Side-chain replacements in a nanobody directed at a Streptomyces DUF35 protein

The starting design was a nanobody of 121 residues, modelled against a DUF35 domain-containing protein from Streptomyces. All structures and binding effects described here were inferred by computation, and none was observed in an experiment.

Target sequence: MGSGNTWWAGPSGKTEGREALLRMMRRGGEHAEPALVVCRWCGADEFEVVARECFCVGCCLPLGVPNGWEDGFPGQFPWRLEPTAAPLPPATPGPRIRREEVCWCPGGHGVFETAVAYALEDGRVRGLTVGLRCPEDGTMHLYIDDARVVPVPS

Starting nanobody: QVQLVESGGGLVQAGGSLRLSCAASGRTFSIYRMGWFRQAPGKEREFVAVVRVEDGRTDYAHSVKGRFTISRDNAKNTVYLQMNSLKPEDTAVYYCAVFASEGPGQFYFYWGQGTQVTVSS

Predicted structure:
């Protein structure tokens, strides 16, 4: 079960809605600015969100957000997520999609624009936020809300 | 952890065909995506084709659509790339890749060692 079932209304216009999502994700202090993401392989900007991962609608490949990317944060890949104040969305291993693991907006849409924000400590990633915007109706959601980034033991 | 074994590369004349295979083995909870990437000398690795394990949907890079077909044998955890109408610009090392879970919220790409495909004019 994800931490938030809360969805916020946002502007219906694409540019204004994306800016509203980024504003919702901004935190003070040692946080990098939130940024919208695109698929590194095909450039698409919309994702299906399942089991804490965002899969590109254009080529089906993952963003890799829950574990970092090898060339994104050298010396920190791979990582895992632990909850802080909010629980993490459900993520059960297996080849079959389980209904509770798929993210749907309240209007029944399952494709999202996605933004990420990192909490930094001494130049290292210590926290992760993933925000979603439904392009069909503009609703917004903090899918992963300031989860703690911890190393995976080698 | 997944181990990948690729085969099927080689030298072929332009217009010819090759079929690559990649068998995945080892301990894992599940495989979500199986695919092929390639890297030509002096270039960055690029996406070629992927199959979505849960329902069989396939996607391709624009440069190979209509010429390459990815397919999967569920019983053997094996993925294939049928490459037809090969061109010299398809020359590259081809890498099998799988995206797999090692546990809740822990997903990783695994890469094969690569197999050389050389298309002569």
């Amino acid at each position: 079960m994800g931490s938030g079932n809360t969805w916020w209304a946002g502007p219906s216009g694409k540019t204004e809605g994306r800016e509203a999502l980024l504003r919702m994700m901004r935190r003070g202090g040692e946080h990098a600015e939130p940024a919208l993401v695109v698929c590194r392989w095909c450039g698409a900007d919309e994702f299906e969100v399942v089991a804490r991962e965002c899969f590109c609608v254009g080529c089906c490949l993952p963003l890799g957000v829950p574990n970092g990317w090898e060339d994104g944060f050298p010396g920190q890949f791979p990582w895992r997520l632990e909850p802080t104040a909010a629980p993490l969305p459900p993520a059960t291993p297996g080849p079959r999609i389980r209904r509770e693991e798929v993210c749907w907006c309240p209007g029944g849409h399952g494709v999202f624009e996605t933004a990420v924000a990192y909490a930094l400590e001494d130049g290292r990633v210590r926290g992760l936020t993933v925000g979603l915007r439904c392009p069909e109706d503009g609703t917004m959601h903090l899918y992963i809300d300031d989860a703690r980034v911890v190393p995976v033991p080698s | 952890q997944v181990q990948l074994v690729e085969s099927g590369g080689g030298l072929v004349q332009a217009g010819g065909s090759l079929r690559l295979s990649c068998a995945a083995s080892g301990r894992t909870f599940s495989i979500y995506r199986m695919g092929w990437f390639r890297q030509a000398p002096g270039k960055e690795r690029e996406f070629v084709a992927v199959v979505r394990v849960e329902d069989g949907r396939t996607d391709y890079a624009h440069s190979v659509k209509g010429r390459f077909t990815i397919s999967r044998d569920n019983a053997k955890n094996t993925v294939y790339l049928q490459m037809n109408s090969l061109k010299p610009e398809d020359t590259a090392v081809y890498y099998c890749a799988v995206f797999a879970s090692e546990g809740p919220g822990q997903f990783y790409f695994y890469w094969g060692q690569g197999t050389q495909v050389t298309v002569s004019s």

Residues are numbered sequentially along each chain, without an antibody numbering scheme. The nanobody used its framework and all three binding loops (CDRs). Framework residues Phe37 and Phe47 lay against the target's Trp41 and Leu61, CDR1 reached target Gly94 and Phe55, and CDR2 met target Glu48 and the loop from Val57 to Leu61. In CDR3, Phe99 rested on target Glu53, Phe55 and Pro62, while later residues extended toward target Asn67, Pro78 and Pro93.

Each trial altered the best design so far, called the template. Throughout, the replaced residues belong to the binder and the residues they touch belong to the target.

Trial 1 changed Ser30 to Leu, Tyr32 to Ile, Val53 to Trp and Gln106 to Lys. Ser30 and Tyr32 had packed against Gly94 and hydrogen-bonded to its backbone, Val53 had no consistent partner, and Gln106 grazed Asn67 and Arg80. On the computed evidence, the set was a large loss for binding. The variant could not be placed reliably on the target. Removing the CDR1 hydroxyl groups may have contributed, but no single replacement could be blamed.

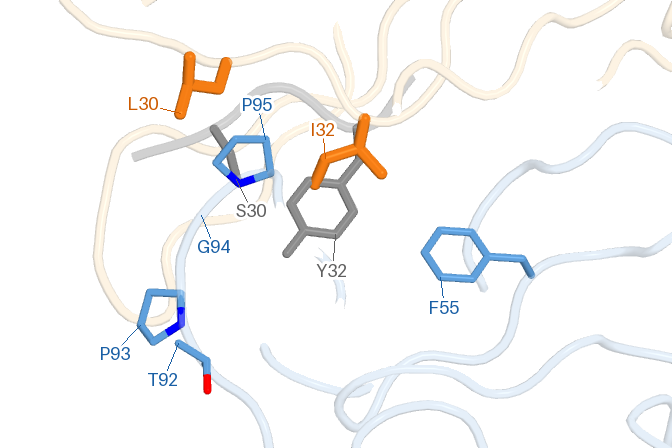
Ser30 to Leu and Tyr32 to Ile near target Phe55 and Thr92 to Pro95, with old side chains in gray, new ones in orange and target residues in blue. Dashes in these pictures mark polar contacts in a single prediction; some don't hold up in repeat predictions, and the text doesn't count them.

Trial 2 changed only Arg33 to Gly. This CDR1 arginine had lain against Phe55 and hydrogen-bonded to the backbone of Cys60. Versus the template, the variant was predicted to bind far worse, and no dependable pose emerged. Glycine has no side chain, so the likely cause was the loss of both the packing surface and the hydrogen-bond donor.

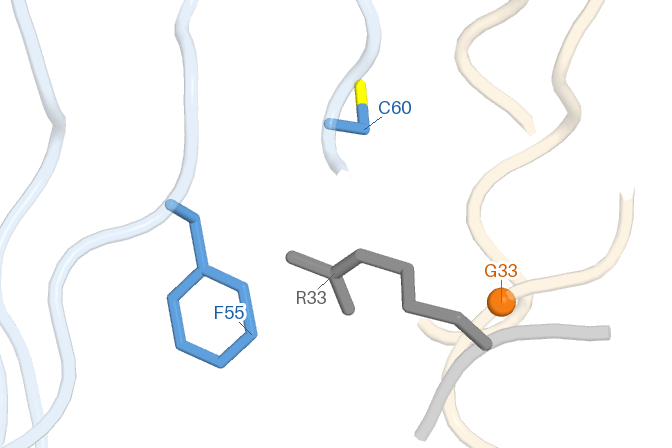
Arg33 to Gly, with target Phe55 and Cys60.

Trial 3 changed Phe107 to Tyr in CDR3, where the phenylalanine had bonded to Asn67 through its own backbone. The predicted grip on the target tightened, and the variant became the template. Tyr107 kept that bond, packed against Pro66 and hydrogen-bonded to the backbone of Ala51. The added hydroxyl probably anchored the ring to a polar group that phenylalanine could not use.

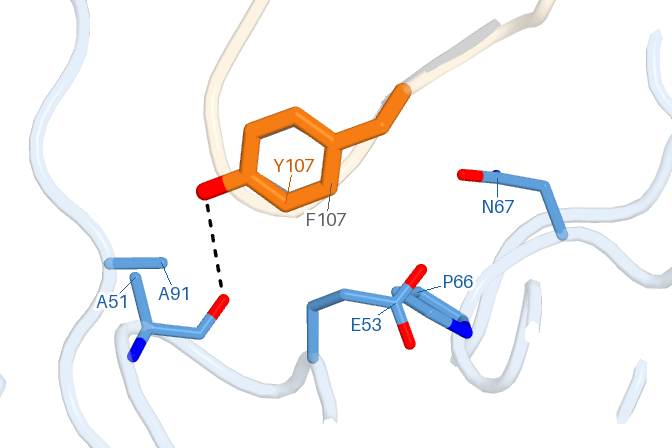
Phe107 to Tyr, with target Ala51, Glu53, Pro66 and Asn67.

Trial 4 changed Pro104 to Met and Gly105 to Met. The proline had rested on Pro93, and the glycine had only brushed Arg52, Pro66, Asn67 and Ala91. By the model's reckoning, the variant was a weaker binder than the template. Met104 still met Pro93 and Met105 reached Ala91, but binder Tyr108 lost its packing on Asn67. Proline and glycine often define a turn, so replacing both may have disturbed the shape of CDR3.

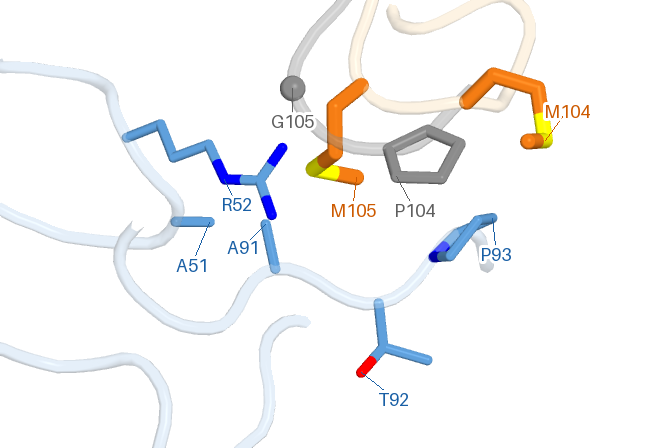
Pro104 to Met and Gly105 to Met, with target Arg52, Ala91 and Pro93.

Trial 5 changed Val50 to Phe in CDR2 and Gly105 to Tyr. The valine had packed against Leu61, while the glycine touched the target only lightly. The pair amounted to a large predicted loss for binding. No trustworthy pose was found. Either ring might have been too bulky for a site that had held a small residue.

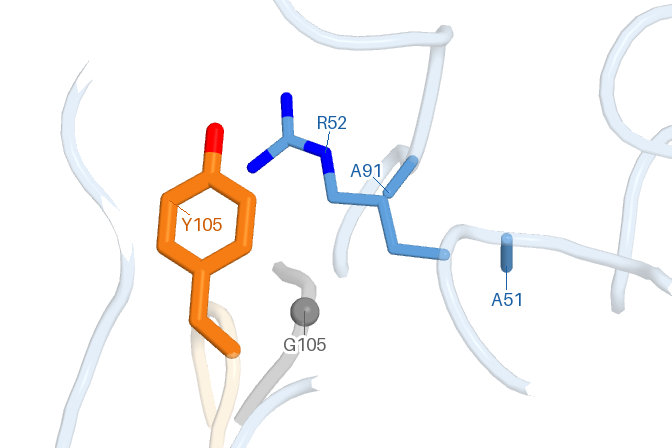
Gly105 to Tyr, with target Ala51, Arg52 and Ala91.

Trial 6 changed Tyr32 to His, Arg33 to Trp, Phe99 to Leu and Phe109 to Trp. In the template, Tyr32 bonded to Gly94 and lay against Pro95 and Ile97, and Arg33 held Phe55 and Cys60. Phe99 covered Glu53, Phe55 and Pro62, and Phe109 covered Leu61 and Pro62. Relative to the template, modelled binding was much poorer. The nanobody took a different pose, with His32 against Val50, Phe55 and Ile97, and the other new side chains along the stretch from Gly94 to Ile97. These contacts apparently could not make up for the original central packing.

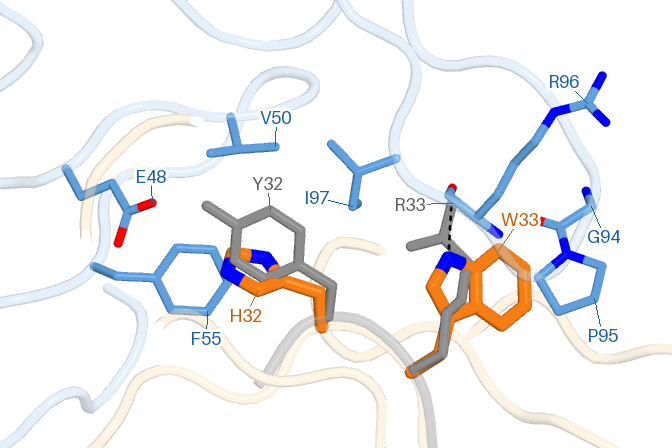
Tyr32 to His and Arg33 to Trp near target Val50, Phe55 and Gly94 to Ile97, with the old binder laid onto the new pose.

Trial 7 changed Tyr107 to Arg. The tyrosine had bonded to Ala51 and Asn67 and packed against Pro66. The computed grip loosened greatly. Arg107 kept the bonds and added one to the backbone of Thr92, but no longer packed on Pro66. Hydrogen bonding alone was therefore a poor guide, and a positive charge may have been costly to accommodate at this site.

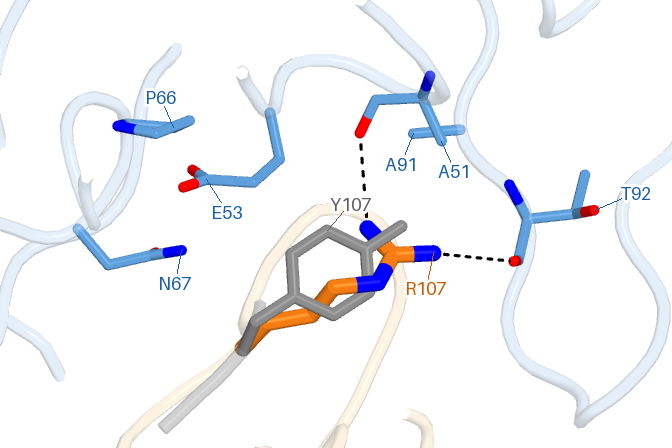
Tyr107 to Arg, with target Ala51, Pro66, Asn67 and Thr92.

Trial 8 changed Arg33 to Gln, at the position that engaged Phe55 and the Cys60 backbone. The model judged this variant a far weaker binder than the template and could not settle on a pose. Glutamine can donate hydrogen bonds, but it is shorter and uncharged. Together with the glycine result, this suggested that the site needed arginine's reach or its flat, charged tip.

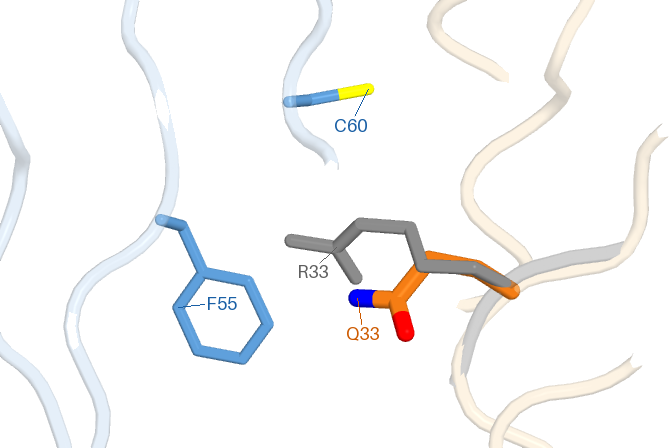
Arg33 to Gln near target Phe55 and Cys60, with the variant laid onto the earlier design's pose.

Trial 9 changed Gly105 to Val and Phe109 to Leu. The glycine had made only glancing contacts, whereas the phenylalanine lay on Leu61 and Pro62. In the calculation, this was a large loss for binding. Val105 met target Arg52, but Leu109 merely skimmed Leu61 and Glu70. Binder Arg52 gained contact with Cys60, while binder Phe47 and Val50 left Leu61 and binder Arg57 lost its hydrogen bond. The hydrophobic cluster around Leu61 seemed to have loosened, through either replacement or both.

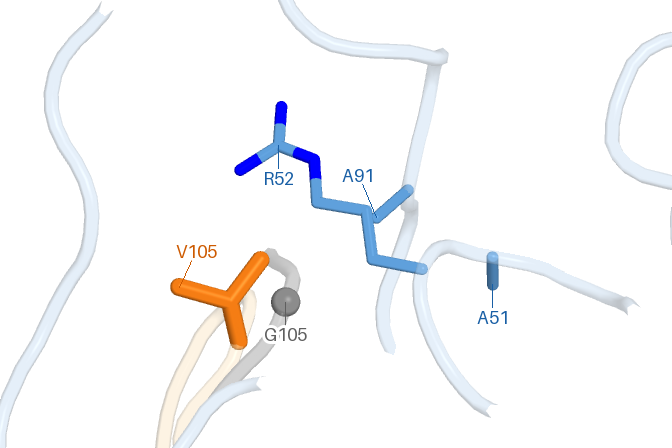
Gly105 to Val, with target Ala51, Arg52 and Ala91.

Trial 10 changed Ser30 to Tyr, Tyr32 to Leu, Pro104 to Ala and Gly105 to Gln. Ser30 and Gly105 had only faint contacts in the template, Tyr32 engaged Gly94, Pro95 and Ile97, and Pro104 rested on Pro93. Compared with the template, the variant was expected to bind worse. Leu32 found no steady partner, although Tyr30 packed on Gly94 and Pro95, Ala104 on Thr92 and Pro93, and binder Arg33 on Cys60. Gln105 met target Arg52 and bonded to the Ala91 backbone. These contacts did not explain the decline, which might again have reflected the altered CDR3 turn.

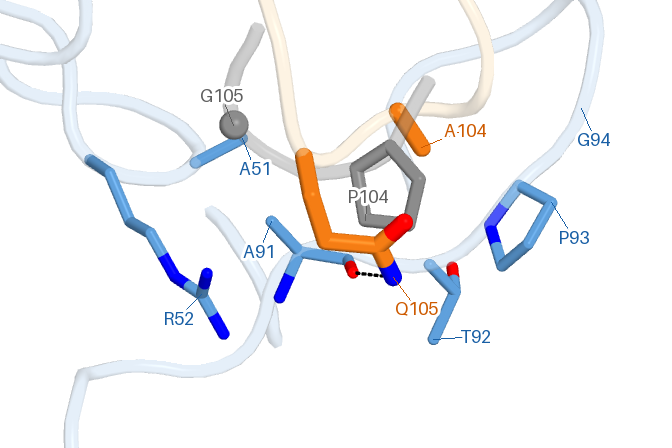
Pro104 to Ala and Gly105 to Gln, with target Arg52, Ala91, Thr92 and Pro93.

Trial 11 changed Asp59 to Ile in CDR2 and Tyr107 to Leu. The aspartate had touched Cys59, and the tyrosine Ala51, Pro66 and Asn67. The predicted grip neither tightened nor loosened appreciably, so the template was kept. Leu107 retained only the backbone bond to Asn67, and binder Arg57 lost its bond to Val57. Meanwhile, Ile59 packed on Cys59 and Cys60, and binder Arg33 also packed on Cys60. Better packing at the cysteines may have offset the losses.

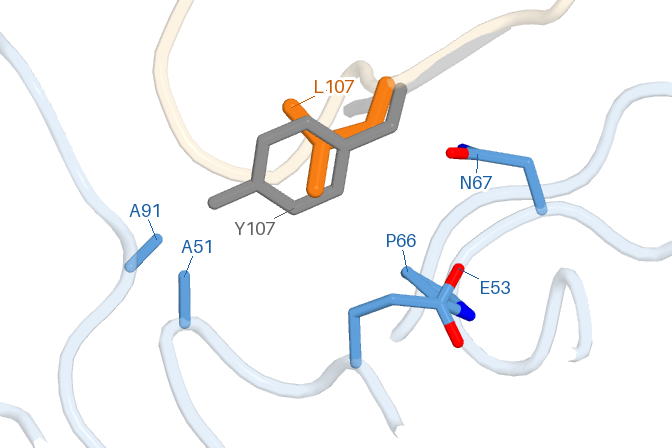
Tyr107 to Leu, with target Ala51, Pro66 and Asn67.

Trial 12 changed Tyr32 to Asn, Tyr107 to Phe, Tyr108 to Arg and Phe109 to Leu. Tyr32 had engaged Gly94, Pro95 and Ile97, and Tyr107 Ala51, Pro66 and Asn67. Tyr108 had lain against Asn67 and Pro78, and Phe109 against Leu61 and Pro62. As modelled, the variant was a weaker binder than the template. Phe107 packed on Glu53 without the Ala51 bond, and Arg108 met Phe77. Asn32 hardly reached the target, Leu109 had no lasting contact, and binder Phe47 left Trp41. The cost was probably shared among several of these changes.

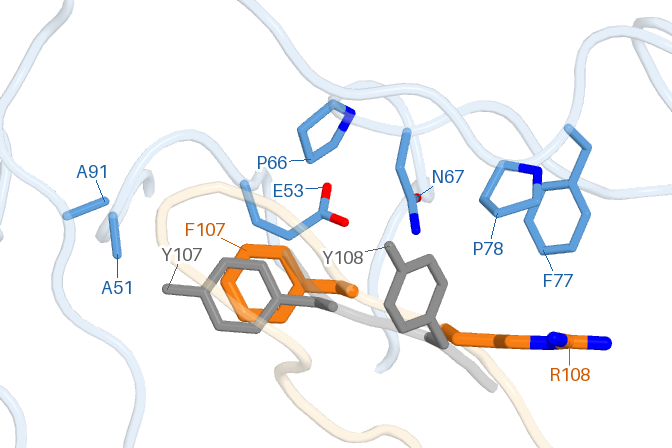
Tyr107 to Phe and Tyr108 to Arg, with target Ala51, Glu53, Asn67, Phe77 and Pro78.

Trial 13 changed Arg57 to Phe, Pro104 to Ile, Tyr107 to Phe and Phe109 to Tyr. Arg57 had bonded to the Val57 backbone and Tyr107 to that of Ala51, while Pro104 had rested on Pro93 and Phe109 on Leu61 and Pro62. The combination was a large computed loss for binding, and its placement was uncertain. It removed hydrogen-bond donors and brought a hydroxyl to a nonpolar patch, any of which could have mattered.

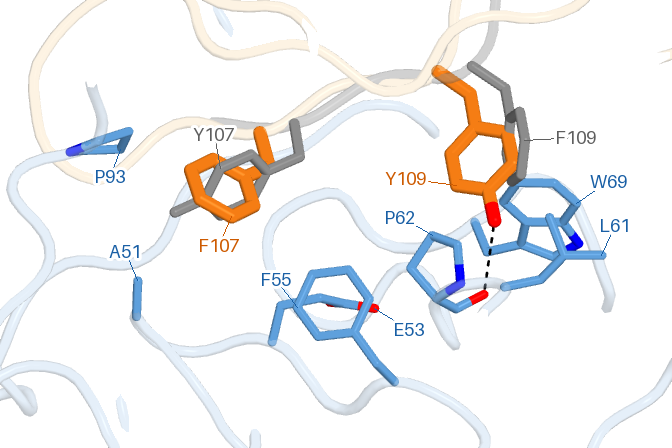
Tyr107 to Phe and Phe109 to Tyr, with target Ala51, Glu53, Leu61 and Pro62.

Trial 14 changed only Arg57 to Leu, at the CDR2 position that bonded to the Val57 backbone. Against the template, the variant was predicted to bind worse. Leu57 made no consistent contact, presumably because a shorter, nonpolar side chain could not replace the hydrogen bond.

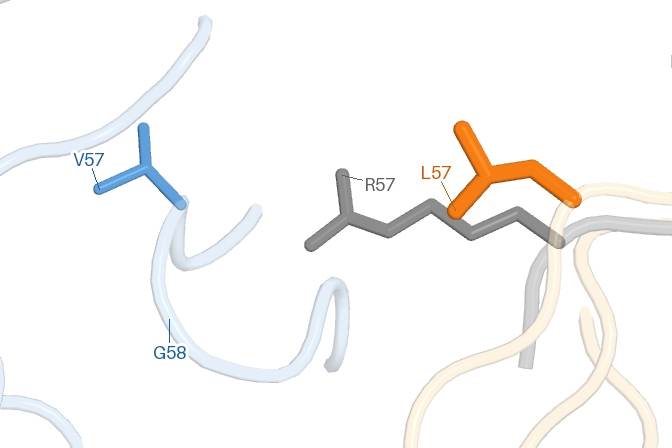
Arg57 to Leu, with target Val57 and Gly58.

Trial 15 changed the binder's Arg52 to Leu. This CDR2 arginine had formed a salt bridge with Glu48. The modelled grip loosened sharply. Leu52 packed on Cys60, and binder Arg57 took over the salt bridge while giving up Val57. Binder Phe47 also lost Trp41, and Asp59 lost Cys59. The original bridge thus appeared to keep this whole side of the interface aligned.

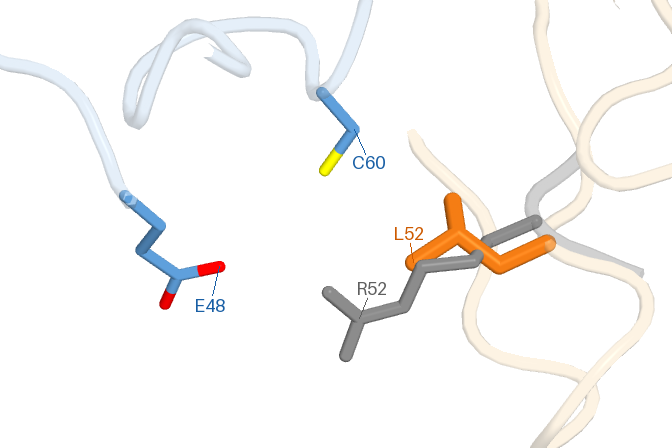
Binder Arg52 to Leu, with target Glu48 and Cys60.

Trial 16 changed Ser30 to Gln, Arg33 to Phe, Gly105 to Asp and Tyr108 to Asn. Ser30 and Gly105 had been marginal contacts, Arg33 had held Phe55 and Cys60, and Tyr108 had packed on Asn67 and Pro78. By the model's estimate, the variant was a much weaker binder than the template. It had no reliable pose. Losing Arg33 might have been enough, given the earlier single replacements, although the other changes could have added to the effect.

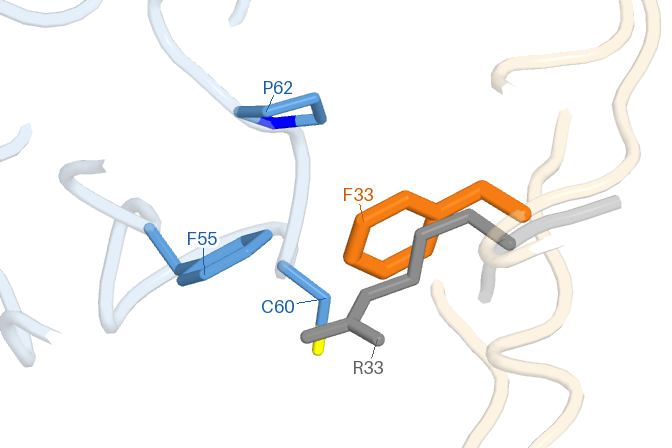
Arg33 to Phe, with target Phe55, Cys60 and Pro62.

Trial 17 changed Asp59 to Glu and Gln106 to Glu. The aspartate had packed on Cys59, and the glutamine had brushed Asn67 and Arg80. The pair was a predicted gain for binding and was carried into the template. The longer Glu59 reached Gly58 as well as Cys59, Glu106 only grazed Asn67, and binder Phe29 now packed on Pro93. A negative charge near target Arg80 may have helped, but no salt bridge appeared, and neither replacement was tested alone.

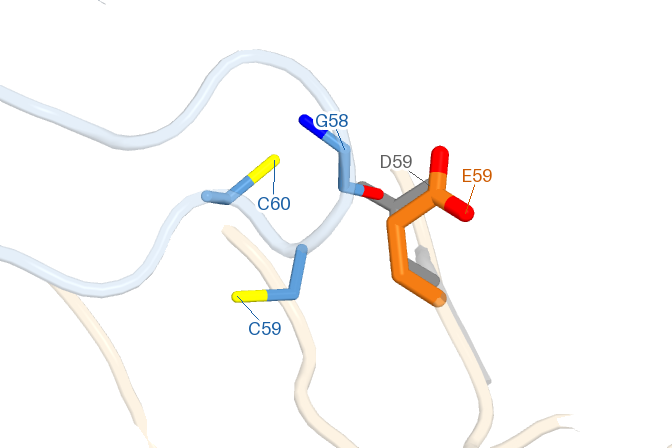
Asp59 to Glu, with target Gly58, Cys59 and Cys60.

Trial 18 changed Phe29 to Asp, Ser30 to Met, Tyr32 to Leu and Glu59 to Asp. Phe29 had packed on Pro93, Ser30 had skimmed Gly94 and Pro95, Tyr32 had bonded to Gly94, and Glu59 had touched Gly58 and Cys59. Versus the template, the variant was predicted to bind better, and all four replacements were kept. Met30 packed on Pro93 and Leu32 on Pro95, while Asp29 barely reached Pro95 and Asp59 retained Cys59. Elsewhere in the binder, Val50 gained Cys60, Glu54 gained Ile97 and Ser101 gained Pro93, although Tyr108 lost its packing on Asn67 and Phe109 on Leu61. Nonpolar side chains plausibly suited the proline rings, but Leu32 had lacked a partner in trial 10, so its fit seemed to depend on the accompanying changes.

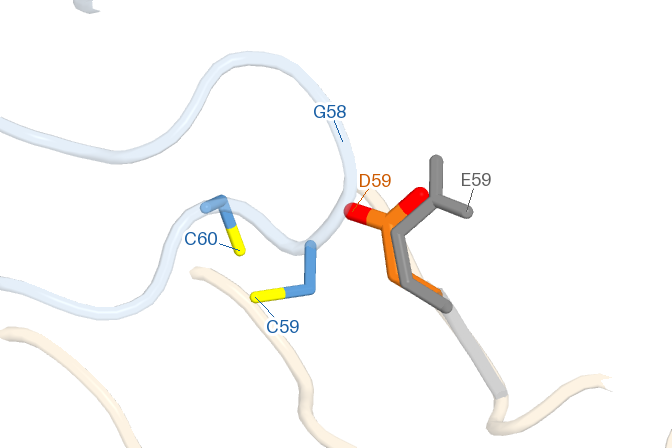
Glu59 to Asp, with target Gly58, Cys59 and Cys60.

This variant was the best design overall, with a confidently modelled interface and far better predicted binding than the start. It carried Phe29 to Asp, Ser30 to Met, Tyr32 to Leu, Gln106 to Glu and Phe107 to Tyr. In its model, Glu106 packed against target Arg80.

Final nanobody: QVQLVESGGGLVQAGGSLRLSCAASGRTDMILRMGWFRQAPGKEREFVAVVRVEDGRTDYAHSVKGRFTISRDNAKNTVYLQMNSLKPEDTAVYYCAVFASEGPGEYYFYWGQGTQVTVSS

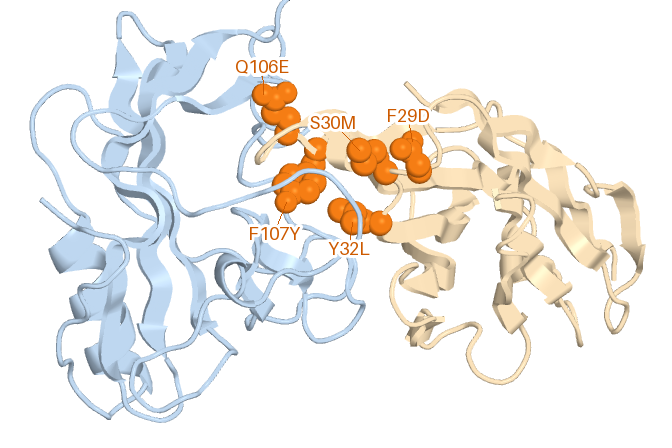
The final complex, with the target in pale blue, the binder in pale orange and the side chains that differ from the start as orange spheres.

For this target, the predictions favored arginine at three binder positions: 33 against target Phe55 and the Cys60 backbone, 52 paired with target Glu48, and, less critically, 57 at the target's Val57 backbone. At binder position 107 they favored tyrosine, whose ring and hydroxyl could span target Pro66 and Ala51, and strongly disfavored arginine. These preferences rested on single replacements and were the best supported.

Less directly, the predictions favored keeping binder Phe37, Phe47, Val50, Phe99 and Phe109 over the patch formed by target Trp41, Phe55, Leu61 and Pro62, and binder Tyr108 against target Pro78. Met30 and Leu32 suited the target's proline-rich loop as part of a set, Glu106 accompanied a gain, and binder position 59 accepted aspartate, glutamate or isoleucine in the combinations tried. The changes to avoid were removing the anchoring arginines and, more tentatively, replacing binder Pro104, Gly105 or Phe109, which were altered only alongside other residues but always with poorer predicted binding.